Fitting an antibody Fv to an acidic face of ParA

How does an antibody grip a surface crowded with carboxylates? Our site, on the chromosome partitioning protein ParA from Gammaproteobacteria, is mostly helical and mixes acidic side chains with a few arginines, amides and a small nonpolar patch. Every polar group that a binder buries here needs a partner to replace its water.

Target sequence: MPEQQLRAQLEALQQTLDDPEFDLSAEERRSLEELANNLEARLLVSEANEESVADPSLADGINLLVEDFAERYPTLSATLRNVVQTLSNMGI

Starting Fv: VH: QVQLVQSGAEVKKPGASVKVSCKAFGYIDYKDPVHWVRQAPGQGLEWVGWIYLEYGLANYAQKFQGRVTMTRDTSISTAYMELSRLRSDDTAVYYCARPGETRNALGIWGQGTMVTVSS VL: DIQMTQSPSSVSASVGDRVTIACRASESIRRKLNWYQQRPGKAPQLLIYAADTLESGVPSRFSGSGSGTDFTLTINSLQPEDFATYYCQQGRRLLLTFGGGTKLEIK

Predicted complex (target, then binder):
């Protein structure tokens, strides 16, 4: 179930944001927190079977973060890549 | 510094609808949701729902499903909450609130809008 | 939904006392627990976020602790302006829930 996959990916992202071992700049932290909030909002709308709003720029924005973290935090980068695929599977 | 200013008090009859506005002043991050929280006289805080401003995505507490609608107009930095089929137990102060520094912590509150439902 | 249980519902204390308020979540919310102060006739104000981090401008006599399901707000050396109602709130989910509140009355 893609909603279940997105929920798990969201939890992983949130755990990363709570982990003090991740040395994120204030700007990087803000960007990831905003992404996490957007994902949760979209997940809740999808789980309620309400109209979803496609945003082509969302995937583009996430892919930039994938590249930004690819060397420093490859597990975070992989999680973000999986988010893009899961959003596509949900028609978002 | 963001400031939230709400519309004025309303007195309504049972069965009517009310629409409360919440206008933001200062820097607005449209990627953050606006939450609505109400408080009946002498009672605690009750979450009503949120609206994600960038795309108008909204989600409501189960108790309000079918009676509440949240909308926004980003050109004037304003969120709206409309509650229909009012009854006397909808009498409350209705607050809008936004995240401050931390997600899902409501750091910025409007002044509240008293809605009184009386026959 | 994540249920938040707050205790006691009210407490009376004297200026200078140490007051402790408890909050319990029905499931783990990690450290996503926020505390609010509401003075009579005013909007709530964020006091503590992330279980133990004071909001800017909040006096150091306020402290928070806890993780998982059990959380505590402590006020050391109670002042007259601390007469208010205190609410906990889980922020693990966008579907926010509040505790029932604790009314602090100063003798």
């Amino acid at each position: 179930m893609p909603e279940q996959q997105l929920r798990a990916q969201l939890e992983a992202l949130q755990q990363t944001l709570d982990d003090p071992e991740f040395d994120l700049s204030a700007e990087e932290r803000r960007s990831l927190e905003e992404l996490a909030n957007n994902l949760e909002a979209r997940l809740l709308v999808s789980e309620a079977n309400e109209e979803s709003v496609a945003d082509p720029s969302l995937a583009d924005g996430i892919n930039l973060l994938v590249e930004d973290f690819a060397e420093r935090y490859p597990t975070l980068s992989a999680t973000l890549r999986n988010v893009v695929q899961t959003l596509s599977n949900m028609g978002i | 510094q963001v400031q939230l200013v709400q519309s004025g008090a309303e007195v309504k009859k049972p069965g009517a609808s009310v629409k409360v506005s919440c206008k933001a002043f200062g820097y607005i991050d449209y990627k953050d949701p606006v939450h609505w929280v109400r408080q009946a006289p002498g009672q605690g805080l009750e979450w009503v729902g949120w609206i994600y401003l960038e795309y108008g995505l909204a989600n409501y507490a189960q108790k309000f499903q079918g009676r509440v609608t949240m909308t926004r107009d980003t050109s004037i930095s304003t969120a709206y909450m409309e509650l229909s089929r009012l009854r006397s137990d909808d009498t409350a102060v209705y607050y809008c609130a936004r995240p401050g520094e931390t997600r899902n912590a409501l750091g910025i509150w409007g002044q509240g809008t008293m809605v009184t439902v009386s026959s | 939904d994540i249920q938040m249980t707050q205790s006691p519902s009210s407490v009376s204390a004297s200026v200078g006392d140490r007051v402790t308020i408890a909050c319990r979540a029905s499931e783990s919310i990690r450290r996503k627990l926020n505390w609010y102060q509401q003075r009579p006739g005013k909007a709530p104000q964020l006091l503590i976020y992330a279980a133990d981090t004071l909001e800017s401008g909040v006096p150091s006599r306020f402290s928070g602790s806890g993780s998982g399901t059990d959380f505590t707000l402590t006020i050391n050396s109670l002042q007259p302006e601390d007469f208010a109602t205190y609410y906990c709130q889980q922020g693990r989910r966008l579907l926010l829930t509040f505790g029932g509140g604790t009314k602090l009355e100063i003798k």

Structures and outcomes alike come from computational prediction, not measurement. H: and L: mark the heavy and light chains, unprefixed residues belong to ParA, and numbering is sequential along each chain. Each mutant is built on, and compared with, the best design so far, the incumbent.

1. We begin with H:Y55N and L:R30Y. H:Tyr55 lies against Val53 and hydrogen-bonds to Asp55, while L:Arg30 forms a salt bridge with Asp18. Predicted affinity rises, and both substitutions carry forward. H:Asn55 only grazes Arg42, L:Tyr30 rests on Asp18, and L:Arg92 picks up a salt bridge to that aspartate, perhaps compensating for the lost one.

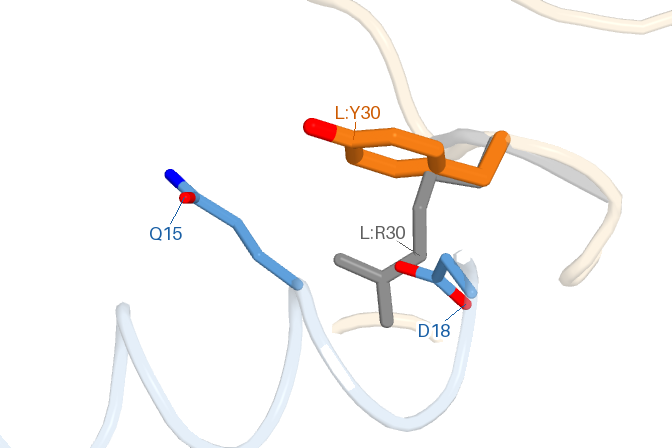
L:R30Y near Gln15 and Asp18, with the old binder laid onto the new pose, the old side chain gray, the new one orange and target residues blue. Dashes in these pictures mark polar contacts in a single prediction; the discussion ignores those that don't recur across predictions.

2. H:D29S removes a carboxylate that pairs with Arg30 but sits close to Glu34. Predicted binding is essentially unchanged, so the incumbent stays. Serine makes no lasting contact; losing an attraction and a repulsion together may cancel out.

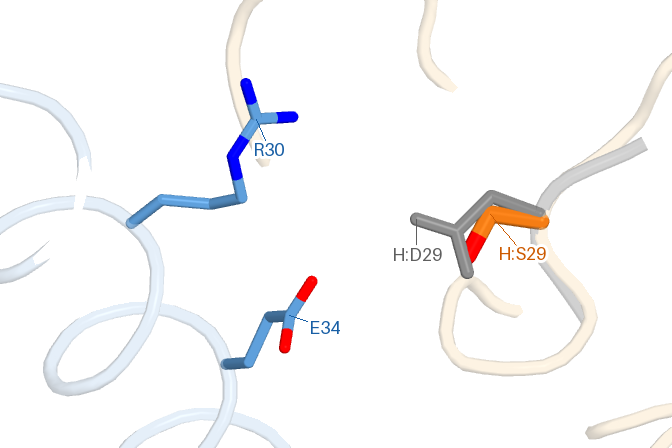
H:D29S beside Arg30 and Glu34.

3. L:Y30D replaces the ring resting on Asp18. The substitution is predicted to weaken binding and is dropped. Two carboxylates now sit together and probably repel, and elsewhere H:Arg103 loses a salt bridge with Glu34.

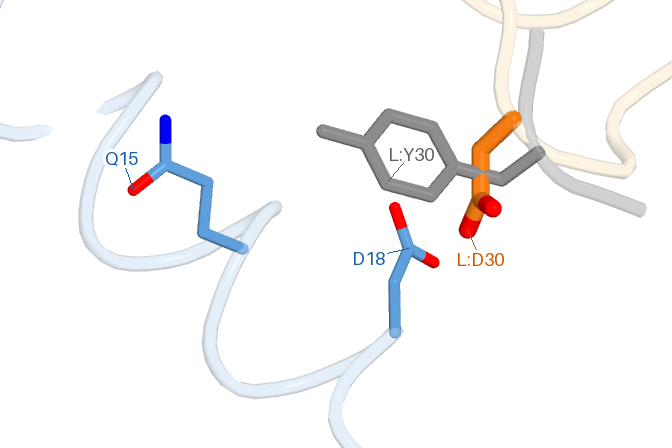
L:Y30D with Gln15 and Asp18.

4. L:L94K and L:L95Y alter neighboring leucines in CDR-L3. The first covers Glu40 and Ala41, with a backbone hydrogen bond to Glu40; the second meets Leu44. Predicted affinity falls sharply, and no reliable pose emerges. This partly nonpolar patch may reject the charge, the larger ring or both.

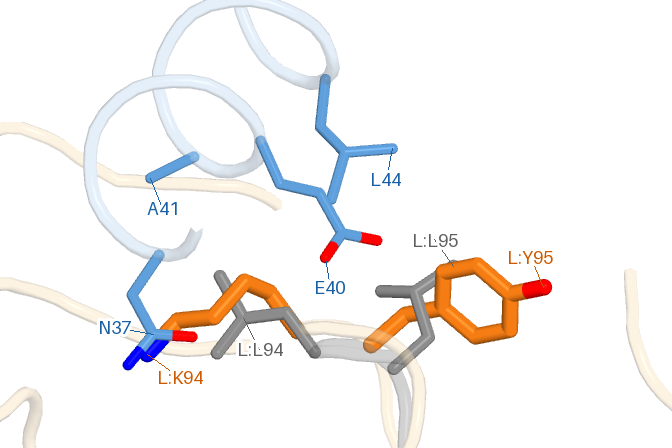
L:L94K and L:L95Y with Asn37, Glu40, Ala41 and Leu44.

5. Now take H:Y52R with L:R92K. H:Tyr52 sits on Ala41, while L:Arg92 bridges Glu11 and Asp18 and leans on Gln14. The predicted effect is strongly negative, leaving the binder's placement uncertain. Alanine offers arginine no charge partner, and lysine may not span two acids as a guanidinium can.

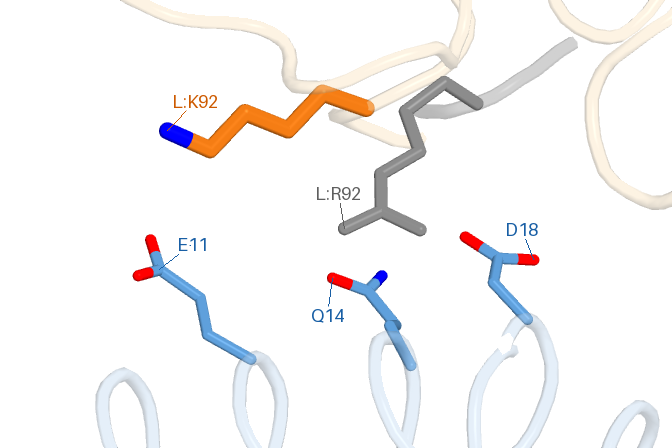
L:R92K among Glu11, Gln14 and Asp18.

6. H:N104Y replaces a hydrogen-bond partner of Asn37, and L:L94K again replaces the leucine over Glu40 and Ala41. The pair is predicted to weaken binding greatly. Without a trustworthy pose, we can only suspect crowding by the ring or burial of the lysine.

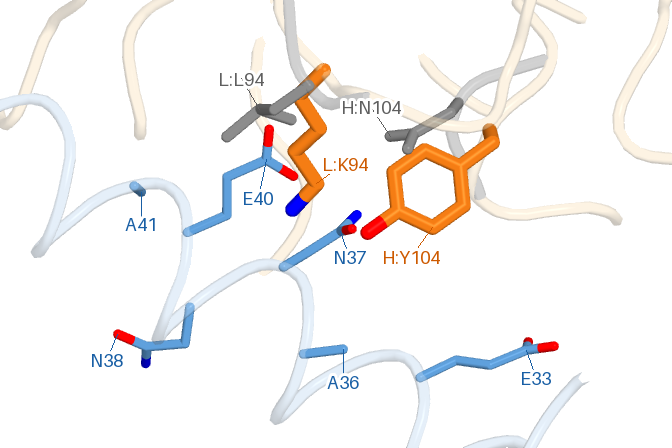
L:L94K and H:N104Y near Asn37, Glu40 and Ala41, with the mutant laid onto the earlier design's pose.

7. H:N104D and L:R92H change the amide bonded to Asn37 and the arginine between Glu11 and Asp18. Predicted affinity falls steeply, and the new contacts cannot be assigned. Aspartate gives up the amide's hydrogen-bond donor and histidine is mostly neutral, plausibly a poor combination against an acidic surface.

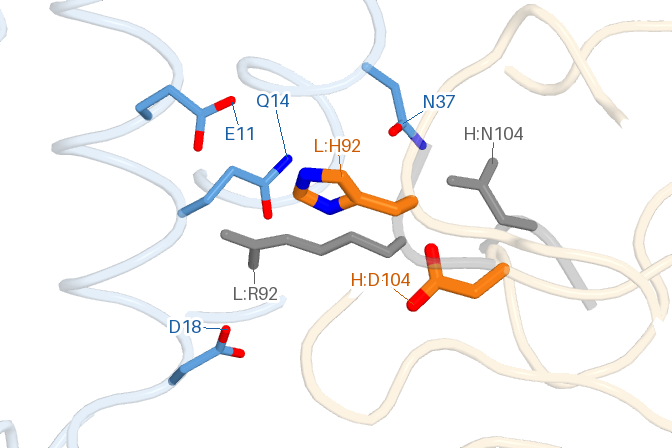
L:R92H and H:N104D with Glu11, Gln14, Asp18 and Asn37.

8. This mutant combines H:K31F, H:L57V, L:R92Q and L:L94I. H:Lys31 touches Glu34, H:Leu57 covers Arg42 and Val45, L:Arg92 pairs with Glu11 and Asp18, and L:Leu94 meets Glu40 and Ala41. The predicted effect is large and negative, with no dependable pose. Lost positive charge or ill-fitting beta-branched side chains could be responsible.

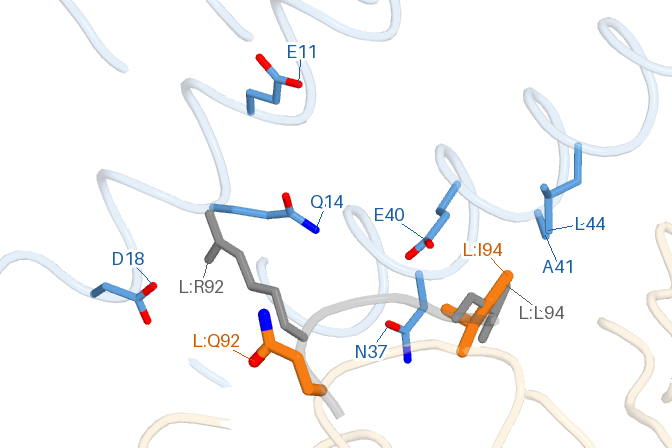
L:L94I and L:R92Q with Glu11, Asp18, Glu40 and Ala41.

9. H:T102G removes a CDR-H3 side chain that has no stable contact with ParA. It is predicted to strengthen binding and joins the incumbent. Glycine makes no steady contact either, but neighboring H:Arg103 leaves Glu34 and the like-charged Arg30 and hydrogen-bonds to Gln14 and Asn37. Extra backbone freedom may let the loop settle better.

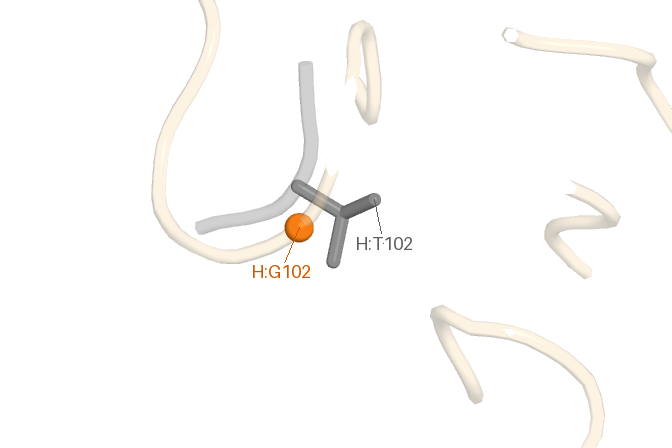
H:T102G, with no target residue near enough to draw.

10. H:E54Q neutralizes an acid near Asp55, while H:N104L removes the amide bonded to Asn37. Predicted affinity falls a long way. Neither new side chain holds on to ParA, so the lost hydrogen bond may outweigh any relief of repulsion.

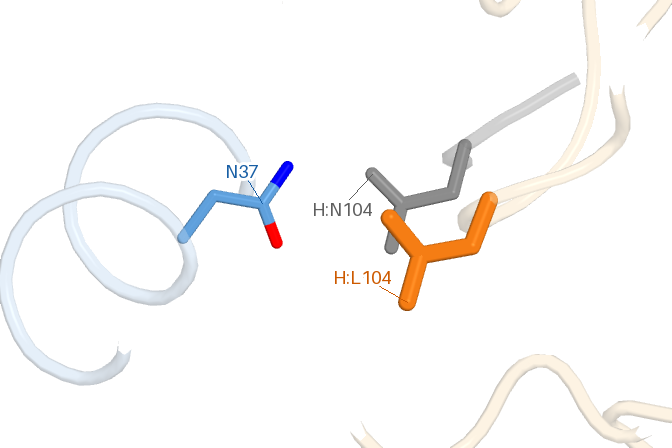
H:N104L beside Asn37.

11. Consider H:K31E, H:R103K, L:R93N and L:L94D. H:Lys31 and L:Arg93 merely brush target acids; H:Arg103 bonds to Gln14 and Asn37, and L:Leu94 covers Asn37, Glu40 and Ala41. The set is predicted to weaken binding severely, and no convincing complex forms. A likely cause is negative charge brought toward Glu34 and Glu40.

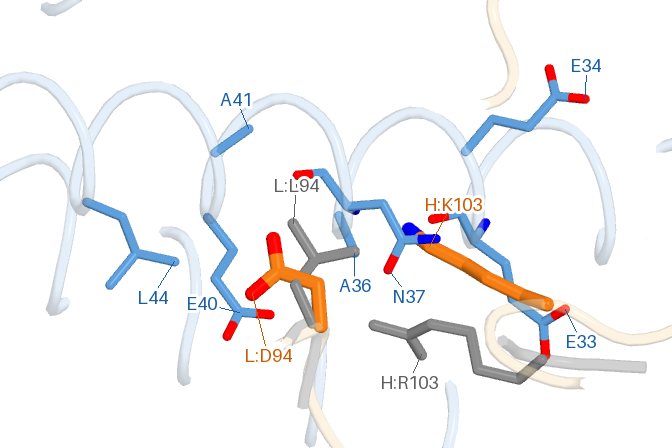
H:R103K and L:L94D near Glu33, Asn37 and Glu40, with the mutant laid onto the earlier design's pose.

12. H:W50F, H:L57Y, H:N59D and L:L94V all lie along one helix of the target. H:Trp50 and L:Leu94 share Ala41, H:Leu57 meets Arg42 and Val45, and H:Asn59 touches Leu44. The predicted effect is heavily negative. The pose is unresolved, but reshaping so much packing at once may spoil the fit.

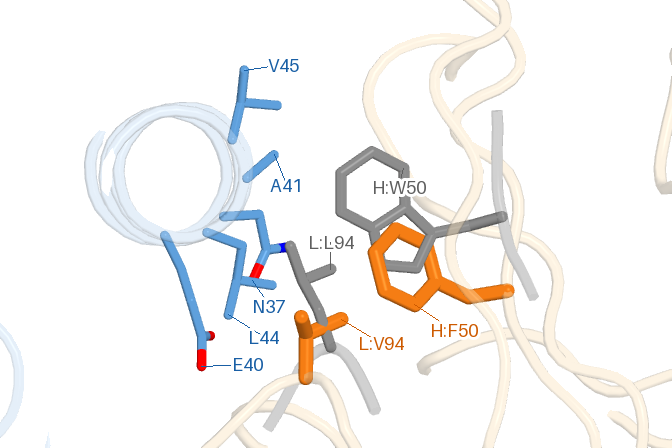
L:L94V and H:W50F around Glu40, Ala41, Leu44 and Val45.

13. Next come H:D29S, H:N55D, H:R103P and L:K32Y. H:Asp29 sits near Glu34, H:Asn55 grazes Arg42, H:Arg103 bonds to Gln14 and Asn37, and L:Lys32 pairs with Asp18. Predicted affinity falls. H:Asp55 gains a salt bridge with Arg42 but approaches the target's Asp55, proline rests on Glu33, and tyrosine only skims Asp18 and nearby residues. The lost polar bonds probably contribute.

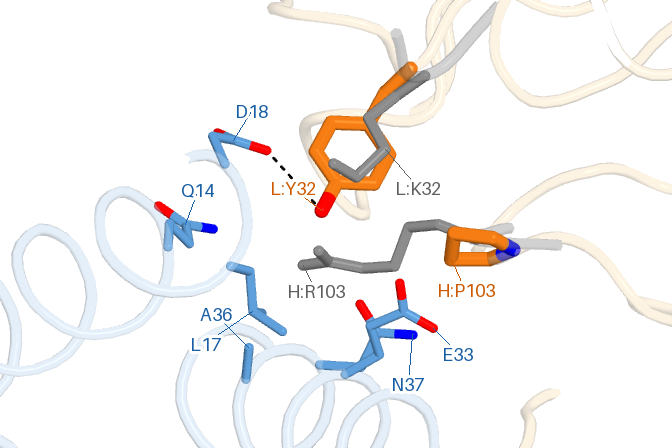
H:R103P and L:K32Y with Gln14, Asp18, Glu33 and Asn37.

14. Here we have H:D32L, H:Y52V, H:L57E and L:Y30F. H:Asp32 pairs with Arg30, H:Tyr52 and H:Leu57 cover Ala41, Arg42 and Val45, and L:Tyr30 meets Asp18. Together they are predicted to weaken binding drastically, leaving no credible pose. Losing a salt bridge and nonpolar cover could explain it.

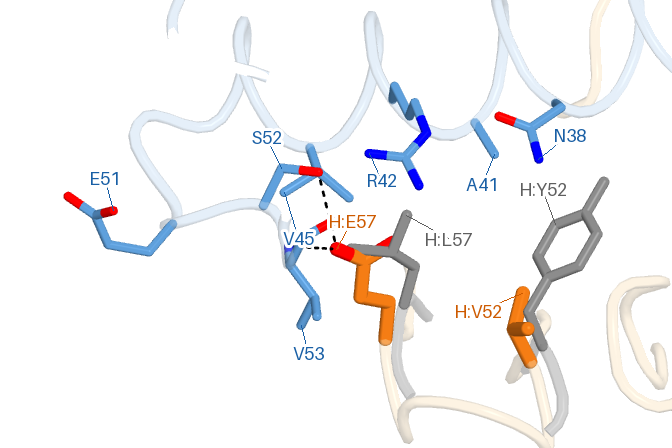
H:L57E and H:Y52V near Ala41, Arg42, Val45 and Val53.

15. Now consider H:D29E, H:N59H, H:R103A and L:Y30R. H:Asp29 lies near Glu34, H:Asn59 touches Leu44, H:Arg103 bonds to Gln14 and Asn37, and L:Tyr30 rests on Asp18. The predicted effect is positive, and all four carry forward. H:His59 keeps Leu44 and hydrogen-bonds to Glu50. H:Ala103 nestles against Arg30 and Glu33, with a backbone bond to Asn37. L:Arg30 regains its Asp18 salt bridge as L:Lys32 loses one, and H:Glu29 now neighbors another acid, Glu27. Removing the bulky H:Arg103 may let the heavy loops close around Arg30, though no substitution is isolated.

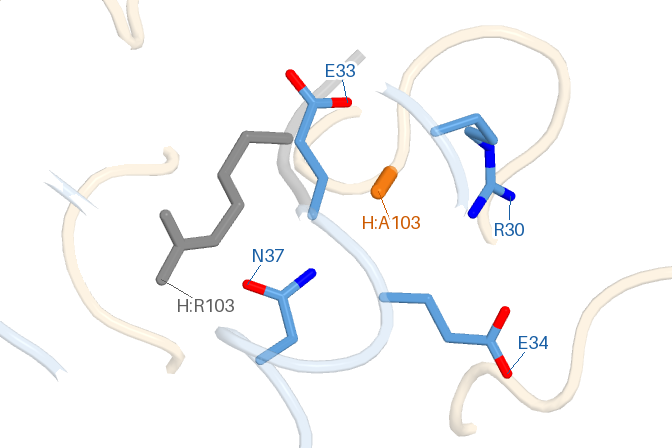
H:R103A with Arg30, Glu33, Glu34 and Asn37, the old binder laid onto the new pose.

16. H:Y30L and H:N55D change a ring now lying on Arg30 and Glu34, and an amide now touching Val53 and bonded to Asp55. Predicted affinity falls sharply, so the incumbent stands. Leucine makes no persistent contact, and H:Asp55 again pairs with Arg42 while nearing the target's Asp55. Lost packing and repulsion may both matter.

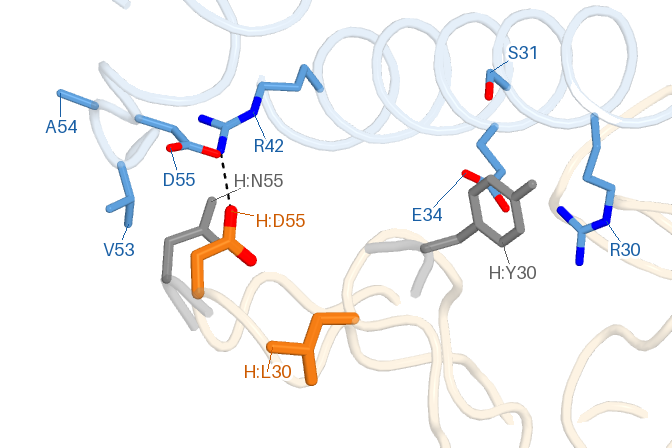
H:N55D and H:Y30L with Arg30, Glu34, Arg42, Val53 and Asp55.

The best design overall is mutant 15, with predicted binding far stronger than at the start. It carries H:D29E, H:Y55N, H:N59H, H:T102G and H:R103A, and its light chain is back to the starting sequence.

Final Fv: VH: QVQLVQSGAEVKKPGASVKVSCKAFGYIEYKDPVHWVRQAPGQGLEWVGWIYLENGLAHYAQKFQGRVTMTRDTSISTAYMELSRLRSDDTAVYYCARPGEGANALGIWGQGTMVTVSS VL: DIQMTQSPSSVSASVGDRVTIACRASESIRRKLNWYQQRPGKAPQLLIYAADTLESGVPSRFSGSGSGTDFTLTINSLQPEDFATYYCQQGRRLLLTFGGGTKLEIK

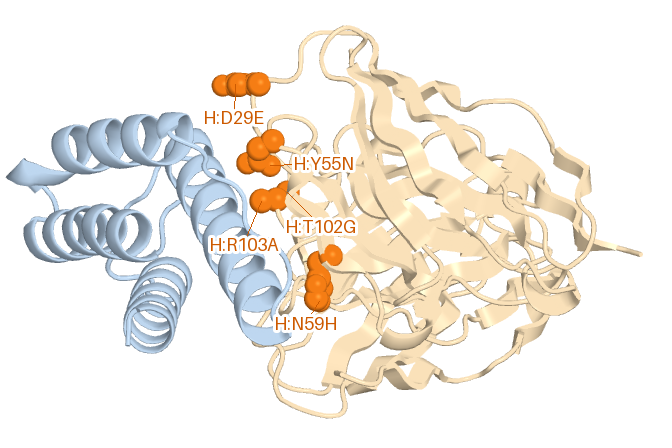
The final complex, with ParA pale blue, the binder pale orange and side chains that differ from the start as orange spheres.

So what does this target want? The predictions favor a nonpolar center over Ala41, Leu44 and Val45, built from aromatic H:Trp50 and H:Tyr52 and aliphatic H:Leu57, L:Leu94 and L:Leu95. Around it they favor neutral hydrogen-bond partners: H:Asn104 for Asn37, H:Asn55 for Asp55 and H:His59 for Glu50. Arg30 takes a ring and an acid, H:Tyr30 and H:Asp32, while Asp18 takes a light-chain arginine. In CDR-H3, small H:Gly102 and H:Ala103 are favored, although only the glycine is tested alone.

The predictions argue against an acid facing Asp18. More tentatively, because these substitutions come in groups, they argue against an acid facing Asp55, replacing L:Arg92 or H:Asn104, and adding charge to the nonpolar center or reshaping it.